The target was the AA1-like domain-containing protein from Aspergillus, or possibly one domain of it.

Target sequence: MLFSKTAILAFALGVTSAYAANTVPVFVKLVGQDESTKLDVTYDTCMKMDLNGDVEAYQMVPADDGSFPICFSVVSEDCSGPPQAPWVEGGGVLEPAQFVGSLRCERS

Starting nanobody (VHH), numbered sequentially along the chain: QVQLAESGGGLVQPGGSLRLSCSASGGISGIHVTGWYRQAPGKQRELVASIWRSGGGSTNYADSVKGRFTISRDNVEKRVYLEMNNLKPEDTAVYYCNAMTRSGQYWGQGTQVTVSS

Structure prediction before any mutation:
């Protein structure tokens, strides 16, 4: 069972299951790359990004309740300064592509 | 759509204080980032301060206002405030509330702040 494997690992760290419950998977496609990159983003947290290129498209997995995260990219590495247009609805194309220094995702 | 209303602007002497307030139609729970921007005559609009809805209300400030201005979010009163202390003539500008939501961003009409001796 998937949860029994996770439960075994969680007993060793105690924090893993809480971290997993607060994590959202976000997939990004970088300009010039064929494959998407999976990002494991913690909700309500400024996540510094070290991406090798601008993001041209994204896809988000819905939560168990069917809702999608809302994500905001910022050109700085610490979410300071103006957020760029939000990433909404489970997926989209970014025109123009966005340089992402940091990303912050919140529950809708 | 979201309608924003600013209040609290006015004329004040250098060293004085003002408190700006921003409210939104339908409340502030749907606003993920609230920002105060300002635009002085002949200058570009600049971000003064911002506050995130969650994560303990993380804040950011322009260097020119750090230590003098405080942004805060009050979920009971459903308002975002900008406390402006030790005001200087260079703080003279129209101040705008900005709300970033799932549907995009929205601007208030602005409130004039004038700091003159």
């Amino acid at each position: 069972m998937l949860f029994s494997k996770t439960a075994i690992l969680a007993f060793a760290l105690g924090v893993t299951s809480a971290y997993a419950a607060n994590t959202v998977p976000v997939f990004v496609k970088l300009v010039g790359q064929d494959e998407s990159t999976k990002l494991d983003v913690t909700y309500d947290t400024c996540m510094k990004m070290d991406l090798n290129g601008d993001v041209e498209a994204y896809q988000m997995v819905p939560a168990d309740d069917g809702s999608f995260p809302i994500c905001f990219s910022v050109v700085s590495e610490d979410c300071s300064g103006p957020p760029q247009a939000p990433w909404v609805e489970g997926g989209g194309v970014l025109e123009p592509a966005q340089f992402v220094g940091s990303l912050r995702c919140e529950r809708s | 759509q979201v309608q924003l209303a600013e209040s609290g602007g006015g004329l004040v002497q250098p060293g004085g204080s003002l408190r700006l307030s921003c409210s939104a139609s339908g409340g502030i729970s749907g606003i993920h980032v609230t920002g105060w921007y300002r635009q002085a005559p002949g200058k570009q609009r600049e971000l003064v301060a911002s506050i995130w809805r969650s994560g303990g209300g993380s804040t950011n400030y322009a260097d020119s206002v750090k230590g003098r201005f405080t942004i805060s979010r009050d979920n009971v009163e459903k308002r975002v405030y900008l406390e402006m202390n030790n005001l200087k003539p260079e703080d003279t500008a129209v101040y705008y509330c900005n709300a970033m939501t799932r549907s995009g961003q929205y601007w208030g009409q602005g409130t004039q702040v004038t700091v003159s001796s």

Every structure and outcome described here is a computed prediction, untested by experiment.

## Trp52Phe and Ser54Arg

Against the starting design, the first incumbent, Trp52Phe with Ser54Arg lost heavily on predicted binding. In the binder's CDR2 loop, Trp52 had rested against target Phe72, Arg104 and Glu106. Binder Ser54 had hydrogen-bonded to target Asp44 and Glu106, with a backbone hydrogen bond to Arg104. The variant could not be placed reliably on the target. Arginine's charge suits acidic neighbours, but its length may not have fitted here.

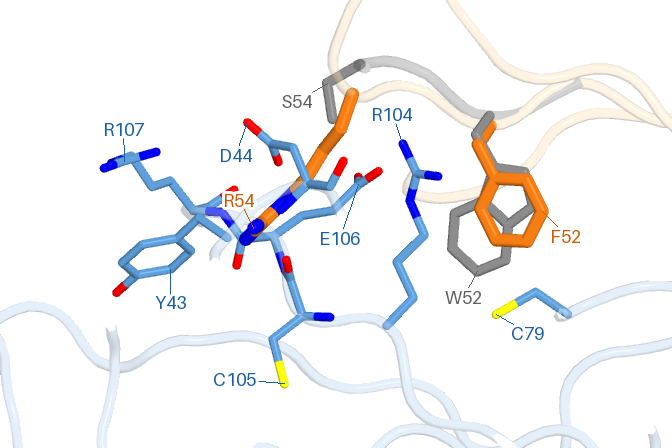
Trp52Phe and Ser54Arg overlaid on the incumbent's pose near target Asp44, Arg104 and Glu106, with old side chains gray, new ones orange and target residues blue. Throughout, dashed lines are the polar contacts of just the one model drawn; the discussion ignores those that don't recur across predictions.

## His32Asp and Trp52Gln

When His32Asp and Trp52Gln were introduced, modelled binding declined sharply, and no credible complex emerged. His32, in the binder's CDR1, had touched target Ile70 and Phe72 and hydrogen-bonded to Glu106. Aspartate probably set one negative charge against another, while glutamine removed the aromatic surface at binder position 52.

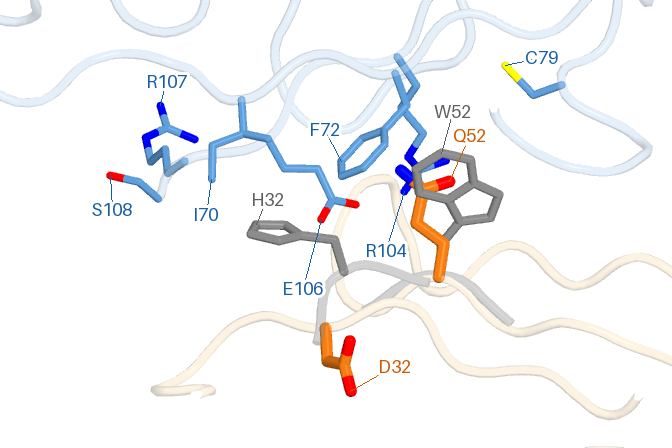
His32Asp and Trp52Gln overlaid on the incumbent's pose near target Ile70, Phe72 and Glu106.

## Ser54Thr and Thr101Ser

With Ser54Thr and Thr101Ser, predicted binding deteriorated greatly, leaving the binder's placement uncertain. Thr101, in its CDR3, had only grazed target Phe72 and Pro86. Threonine at binder position 54 kept a hydroxyl, but its extra methyl may have crowded the hydrogen bonds to target Asp44 and Glu106. Neither replacement was tested alone.

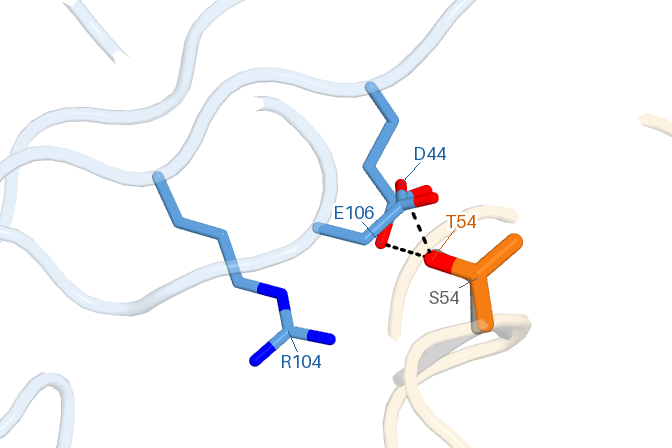
Ser54Thr beside target Asp44, Arg104 and Glu106.

## Ser58Gly and Thr101Asn

Ser58Gly with Thr101Asn likely tied on binding, so the incumbent stayed. Binder position 58, in CDR2, brushed target Arg104 both before and after, and binder Asn101 kept only a faint touch on target Pro86. Binder Trp52 traded packing against target Glu106 for Pro83. Both replaced positions appeared peripheral, which would explain their tolerance.

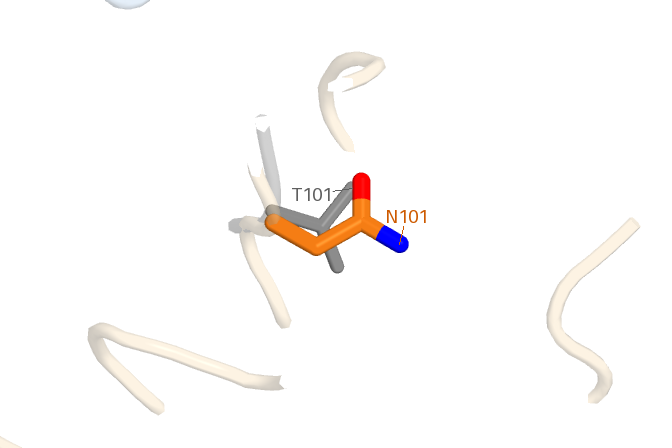
Thr101Asn, with no target residue near enough to be drawn.

## Ser54Arg and Gly55Gln

Introducing Ser54Arg and Gly55Gln made computed binding fall steeply, with no dependable bound arrangement. Binder Gly55 had lain at the fringe of target Asp44 and Arg104. Two long side chains may have overfilled the space where the binder's serine had made its hydrogen bonds, and losing glycine may also have restricted how the loop could turn.

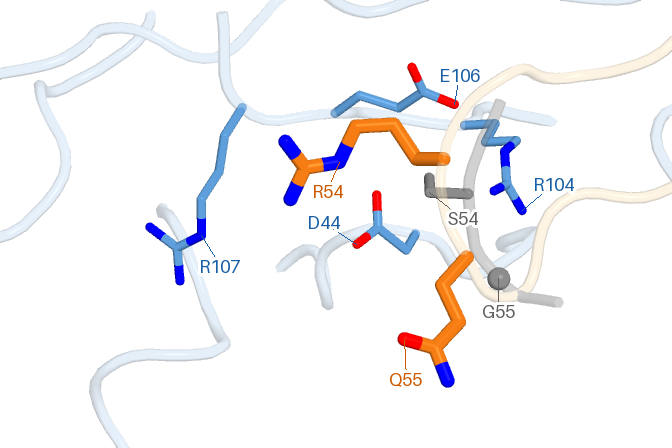
Ser54Arg and Gly55Gln near target Asp44, Arg104 and Glu106.

## Trp52Thr and Ser54Tyr

For Trp52Thr with Ser54Tyr, expected binding was far poorer than the incumbent's. The pair put a small side chain where a broad ring had covered target Phe72, and a bulky ring where serine had fitted beside target Asp44. A gap next to a clash was plausible, though no trustworthy structure was available to confirm it.

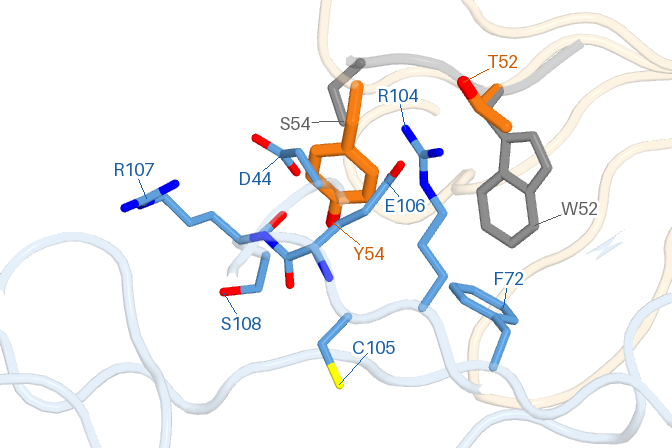
Trp52Thr and Ser54Tyr overlaid on the incumbent's pose near target Asp44, Phe72 and Arg104.

## Gly55Lys and Arg102Asn

Gly55Lys with Arg102Asn likely lost on binding by a wide margin, and the model found no convincing fit. Binder Arg102, in CDR3, had leaned on target Ile70 and formed a salt bridge, a pairing of opposite charges, with Glu89. Short, neutral asparagine could not supply that bridge, and lysine may have been unwelcome near the positive target Arg104.

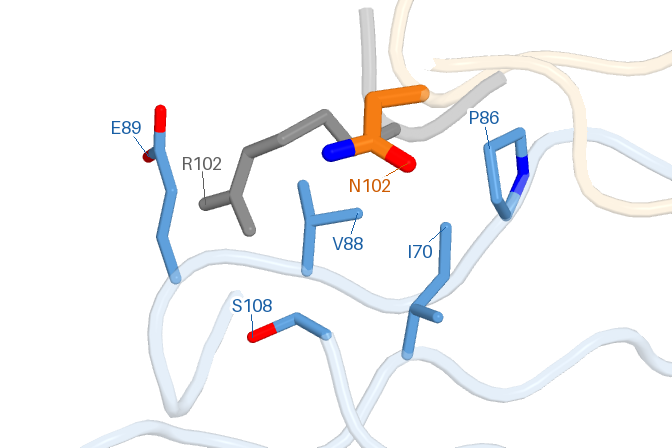
Arg102Asn near target Ile70, Val88 and Glu89.

## Ser58Thr and Met100Phe

When Ser58Thr and Met100Phe were introduced, predicted binding held about steady, and neither was kept. In the binder's CDR3, Phe100 lay against target Phe72 and Pro83 as methionine had, suggesting that either hydrophobic side chain could serve. Binder Thr58 gained a hydrogen bond to target Arg104, while the binder's framework Leu47 lost its packing against target Pro82.

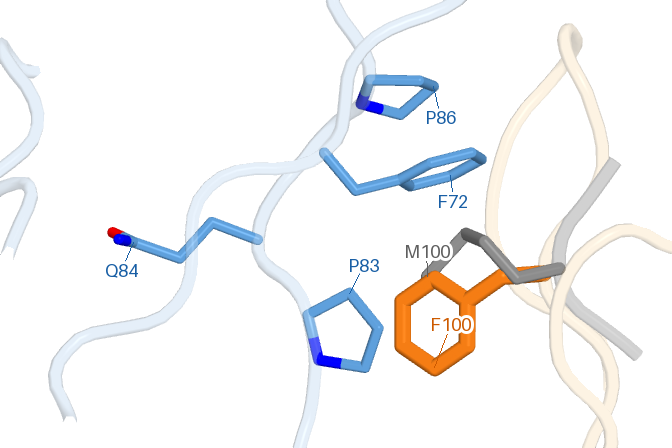
Met100Phe beside target Phe72 and Pro83.

## Ser54Asp and Arg102Leu

With Ser54Asp and Arg102Leu, modelled binding deteriorated severely, and the complex was poorly defined. Aspartate would have brought a negative charge to serine's former partners, target Asp44 and Glu106, making repulsion a reasonable suspect. Leucine also gave up the salt bridge to target Glu89, so the costs could not be separated.

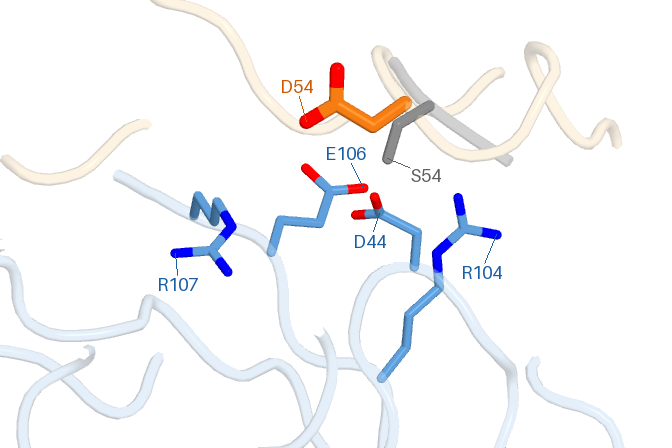
Ser54Asp beside target Asp44, Arg104 and Glu106.

## Trp52Tyr and Ser54Asn

Trp52Tyr with Ser54Asn won by a large margin on predicted binding and became the incumbent. Binder Tyr52 preserved the packing against target Phe72, Arg104 and Glu106. Binder Asn54 gave up serine's side-chain hydrogen bonds but nestled against target Asp44 and Glu106, made backbone hydrogen bonds with Arg104 and Glu106, and bonded to the backbone of Arg107. A compact, neutral amide can both donate and accept hydrogen bonds, which may have suited this polar patch, although the gain belonged to the pair.

Elsewhere, binder His32 and Arg53 reached target Ser108, and His32 stopped packing against target Glu106. Binder Val33 shifted from target Pro83 to Phe72.

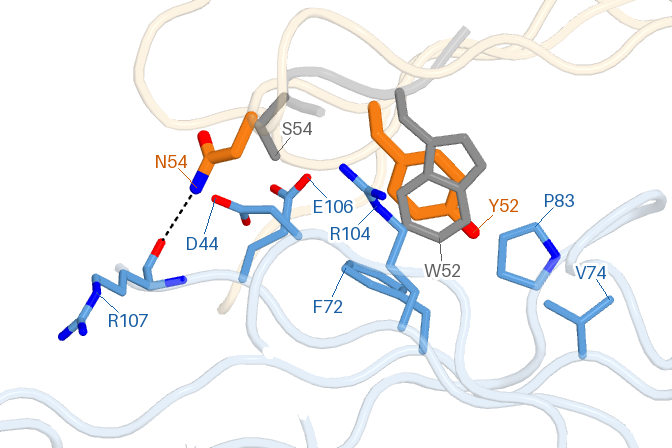
Trp52Tyr and Ser54Asn among target Asp44, Phe72, Arg104, Glu106 and Arg107.

## Arg53Gly and Ser58Lys

When Arg53Gly and Ser58Lys entered the new incumbent, computed binding dropped sharply, with no reliable placement. In that incumbent's CDR2, Arg53 had hydrogen-bonded to the backbone of target Arg107 and Ser108, and binder Ser58 to target Arg104. Glycine may have loosened the first attachment, while lysine could have turned the second into a meeting of like charges.

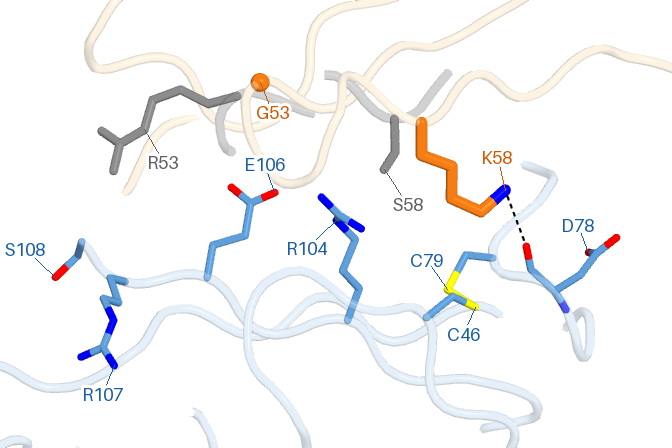
Arg53Gly and Ser58Lys near target Arg104, Arg107 and Ser108.

## Val33Ala and Tyr52Phe

For Val33Ala with Tyr52Phe, predicted binding was far weaker, and the bound geometry was unresolved. Binder Val33, in CDR1, and Tyr52 had both pressed against target Phe72. Trimming the valine and removing the tyrosine's hydroxyl together may have left that region less well covered.

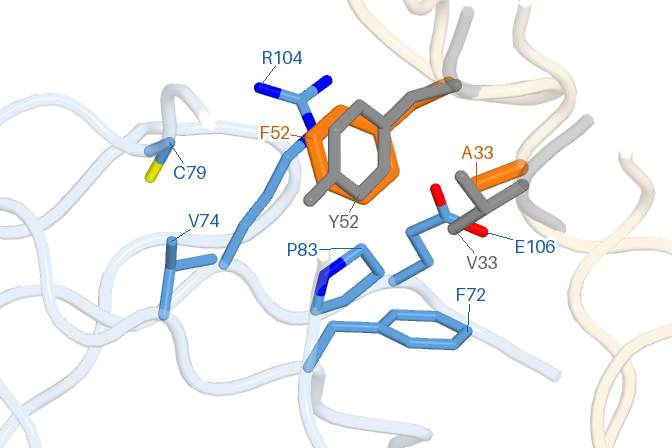
Val33Ala and Tyr52Phe near target Phe72, Pro83 and Arg104.

## Val33Tyr and Arg102Met

Val33Tyr with Arg102Met likely won on binding, and both replacements were carried forward. Binder Tyr33 kept valine's contact with target Phe72 and extended to Pro83. In the incumbent, binder Arg102 had hydrogen-bonded to target Ser108 and the backbone of Phe68 and Pro69; methionine instead settled against target Ile70, Val88 and Ser108. The binder's framework Tyr37 also met target Pro82, and binder Asn54 gained a hydrogen bond to target Asp44. Broader nonpolar coverage plausibly helped, though neither replacement was isolated.

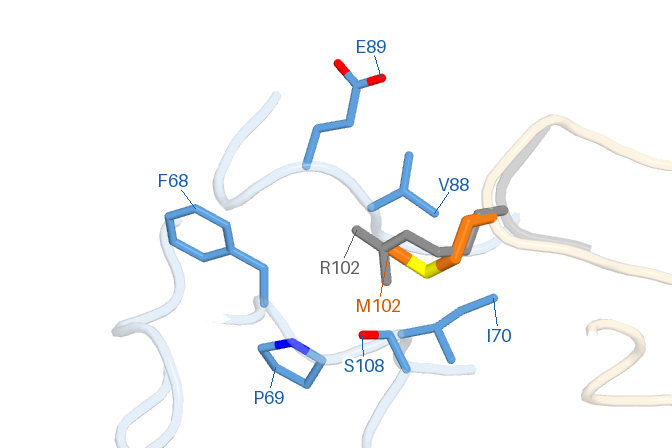
Arg102Met near target Ile70, Val88, Glu89 and Ser108.

## Tyr52Phe and Arg53Phe

Once Tyr52Phe and Arg53Phe were introduced, expected binding declined steeply, and no persuasive complex formed in the model. Binder Tyr52 had contacted target Phe72 and Arg104, and binder Arg53 had bonded to the backbone of target Arg107. Phenylalanine side chains lack hydrogen-bonding groups, so that link may have been lost.

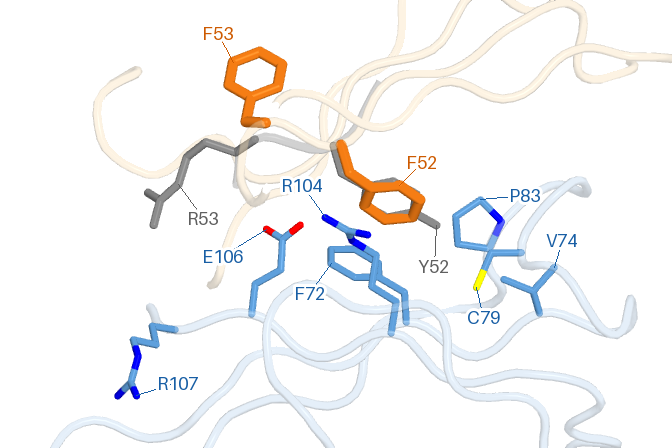
Tyr52Phe and Arg53Phe near target Phe72, Arg104 and Arg107.

## Tyr52Trp and Met102Arg

With Tyr52Trp and Met102Arg, predicted binding stayed roughly level, and the incumbent remained. Binder Trp52 kept tyrosine's partners and added target Val74, Cys79 and Pro83, including a hydrogen bond to the Cys79 backbone. Binder Arg102 and Arg53 formed salt bridges with target Glu89 and Glu106, respectively. However, binder Tyr33 lost target Phe72, and some packing against target Pro82, Val88 and Ser108 disappeared.

This variant differed from the start only by Val33Tyr and Ser54Asn, suggesting that those two together could supply much of the accumulated gain.

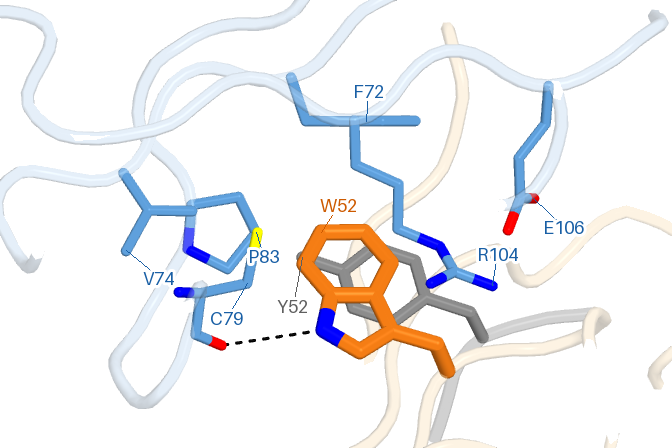
Tyr52Trp among target Phe72, Val74, Cys79 and Pro83.

## Tyr52Phe and Met102Ser

Against the incumbent, Tyr52Phe with Met102Ser likely lost on binding. Binder Phe52 still met target Phe72 and Arg104 and added Glu106, but binder Ser102 scarcely reached target Ile70 and Val88, which methionine had covered. Binder Asn54 also lost its bond to the backbone of target Arg107. Reduced packing offered one explanation, but the missing tyrosine hydroxyl could also have mattered.

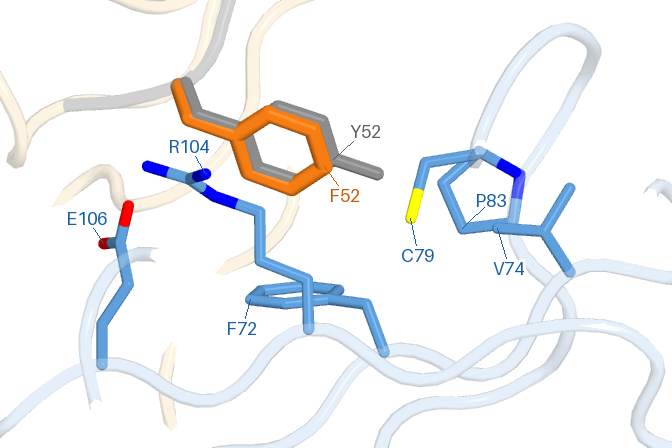
Tyr52Phe beside target Phe72, Arg104 and Glu106.

## His32Tyr and Arg53Thr

Introducing His32Tyr and Arg53Thr greatly reduced modelled binding and left the binder without a clear position. Binder His32 had fitted against target Ile70, Phe72 and Ser108 while hydrogen-bonding to Glu106. Tyrosine may have been too long for that niche, and threonine too short to reproduce arginine's bond to the backbone of target Arg107.

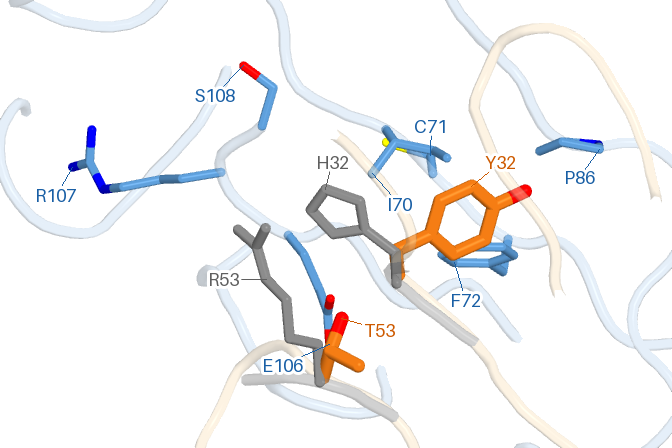
His32Tyr and Arg53Thr overlaid on the incumbent's pose near target Ile70, Phe72, Glu106 and Arg107.

## Tyr33Val and Arg53Lys

For Tyr33Val with Arg53Lys, predicted binding fell far below the incumbent's. Binder Val33 retained target Phe72 but lost Pro83. Binder Lys53 merely skimmed target Glu106 and did not bond to the Arg107 backbone, while binder Asn54 lost its hydrogen bonds to target Asp44 and Arg107. Positive charge alone may have been insufficient at position 53, although the smaller side chain at 33 could have shared the blame.

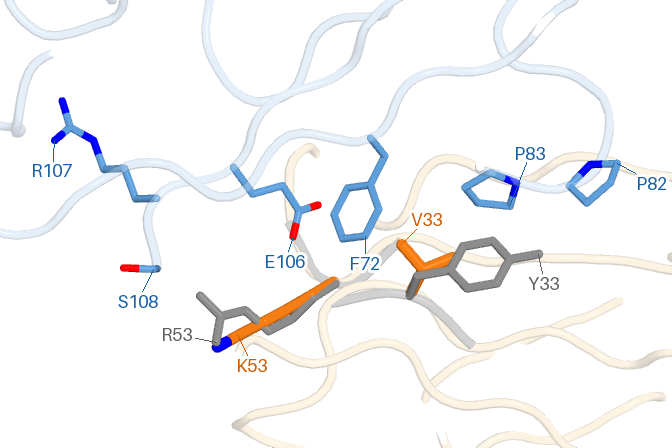
Tyr33Val and Arg53Lys near target Phe72, Pro83, Glu106 and Arg107.

## What the predictions favored

The best design carried Val33Tyr, Trp52Tyr, Ser54Asn and Arg102Met. Its interface was modelled with confidence, and it was predicted to bind far better than the start.

Final sequence: QVQLAESGGGLVQPGGSLRLSCSASGGISGIHYTGWYRQAPGKQRELVASIYRNGGGSTNYADSVKGRFTISRDNVEKRVYLEMNNLKPEDTAVYYCNAMTMSGQYWGQGTQVTVSS

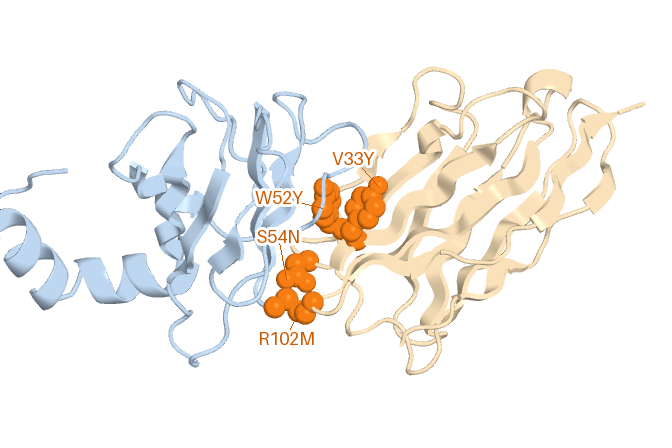
The whole final complex, with the target pale blue, the binder pale orange and side chains that differ from the start as orange spheres.

Because replacements came in pairs, preferences at single positions remained inferences. The predictions favored covering the target's nonpolar Phe72 and Pro83 region with substantial binder side chains: tyrosine at 33, tyrosine or tryptophan at 52, and methionine or phenylalanine at 100. Binder position 102 suited a long side chain, methionine or arginine, against target Ile70. The binder's framework Tyr37, Leu47 and Asn60 lent support along target Cys79 to Pro82.

On the polar side, the predictions favored binder His32 bonding to target Glu106, binder Arg53 reaching the backbone of target Arg107, and a compact, neutral asparagine at binder position 54, beside target Asp44 and Glu106. Small residues were tolerated at binder position 58.

The binder changes to avoid, judging by the disfavored variants, were replacing His32 or Arg53, putting charged, bulky or branched residues at 54, using phenylalanine or nonaromatic residues at 52, shortening 33 or 102, enlarging Gly55, and placing lysine near target Arg104.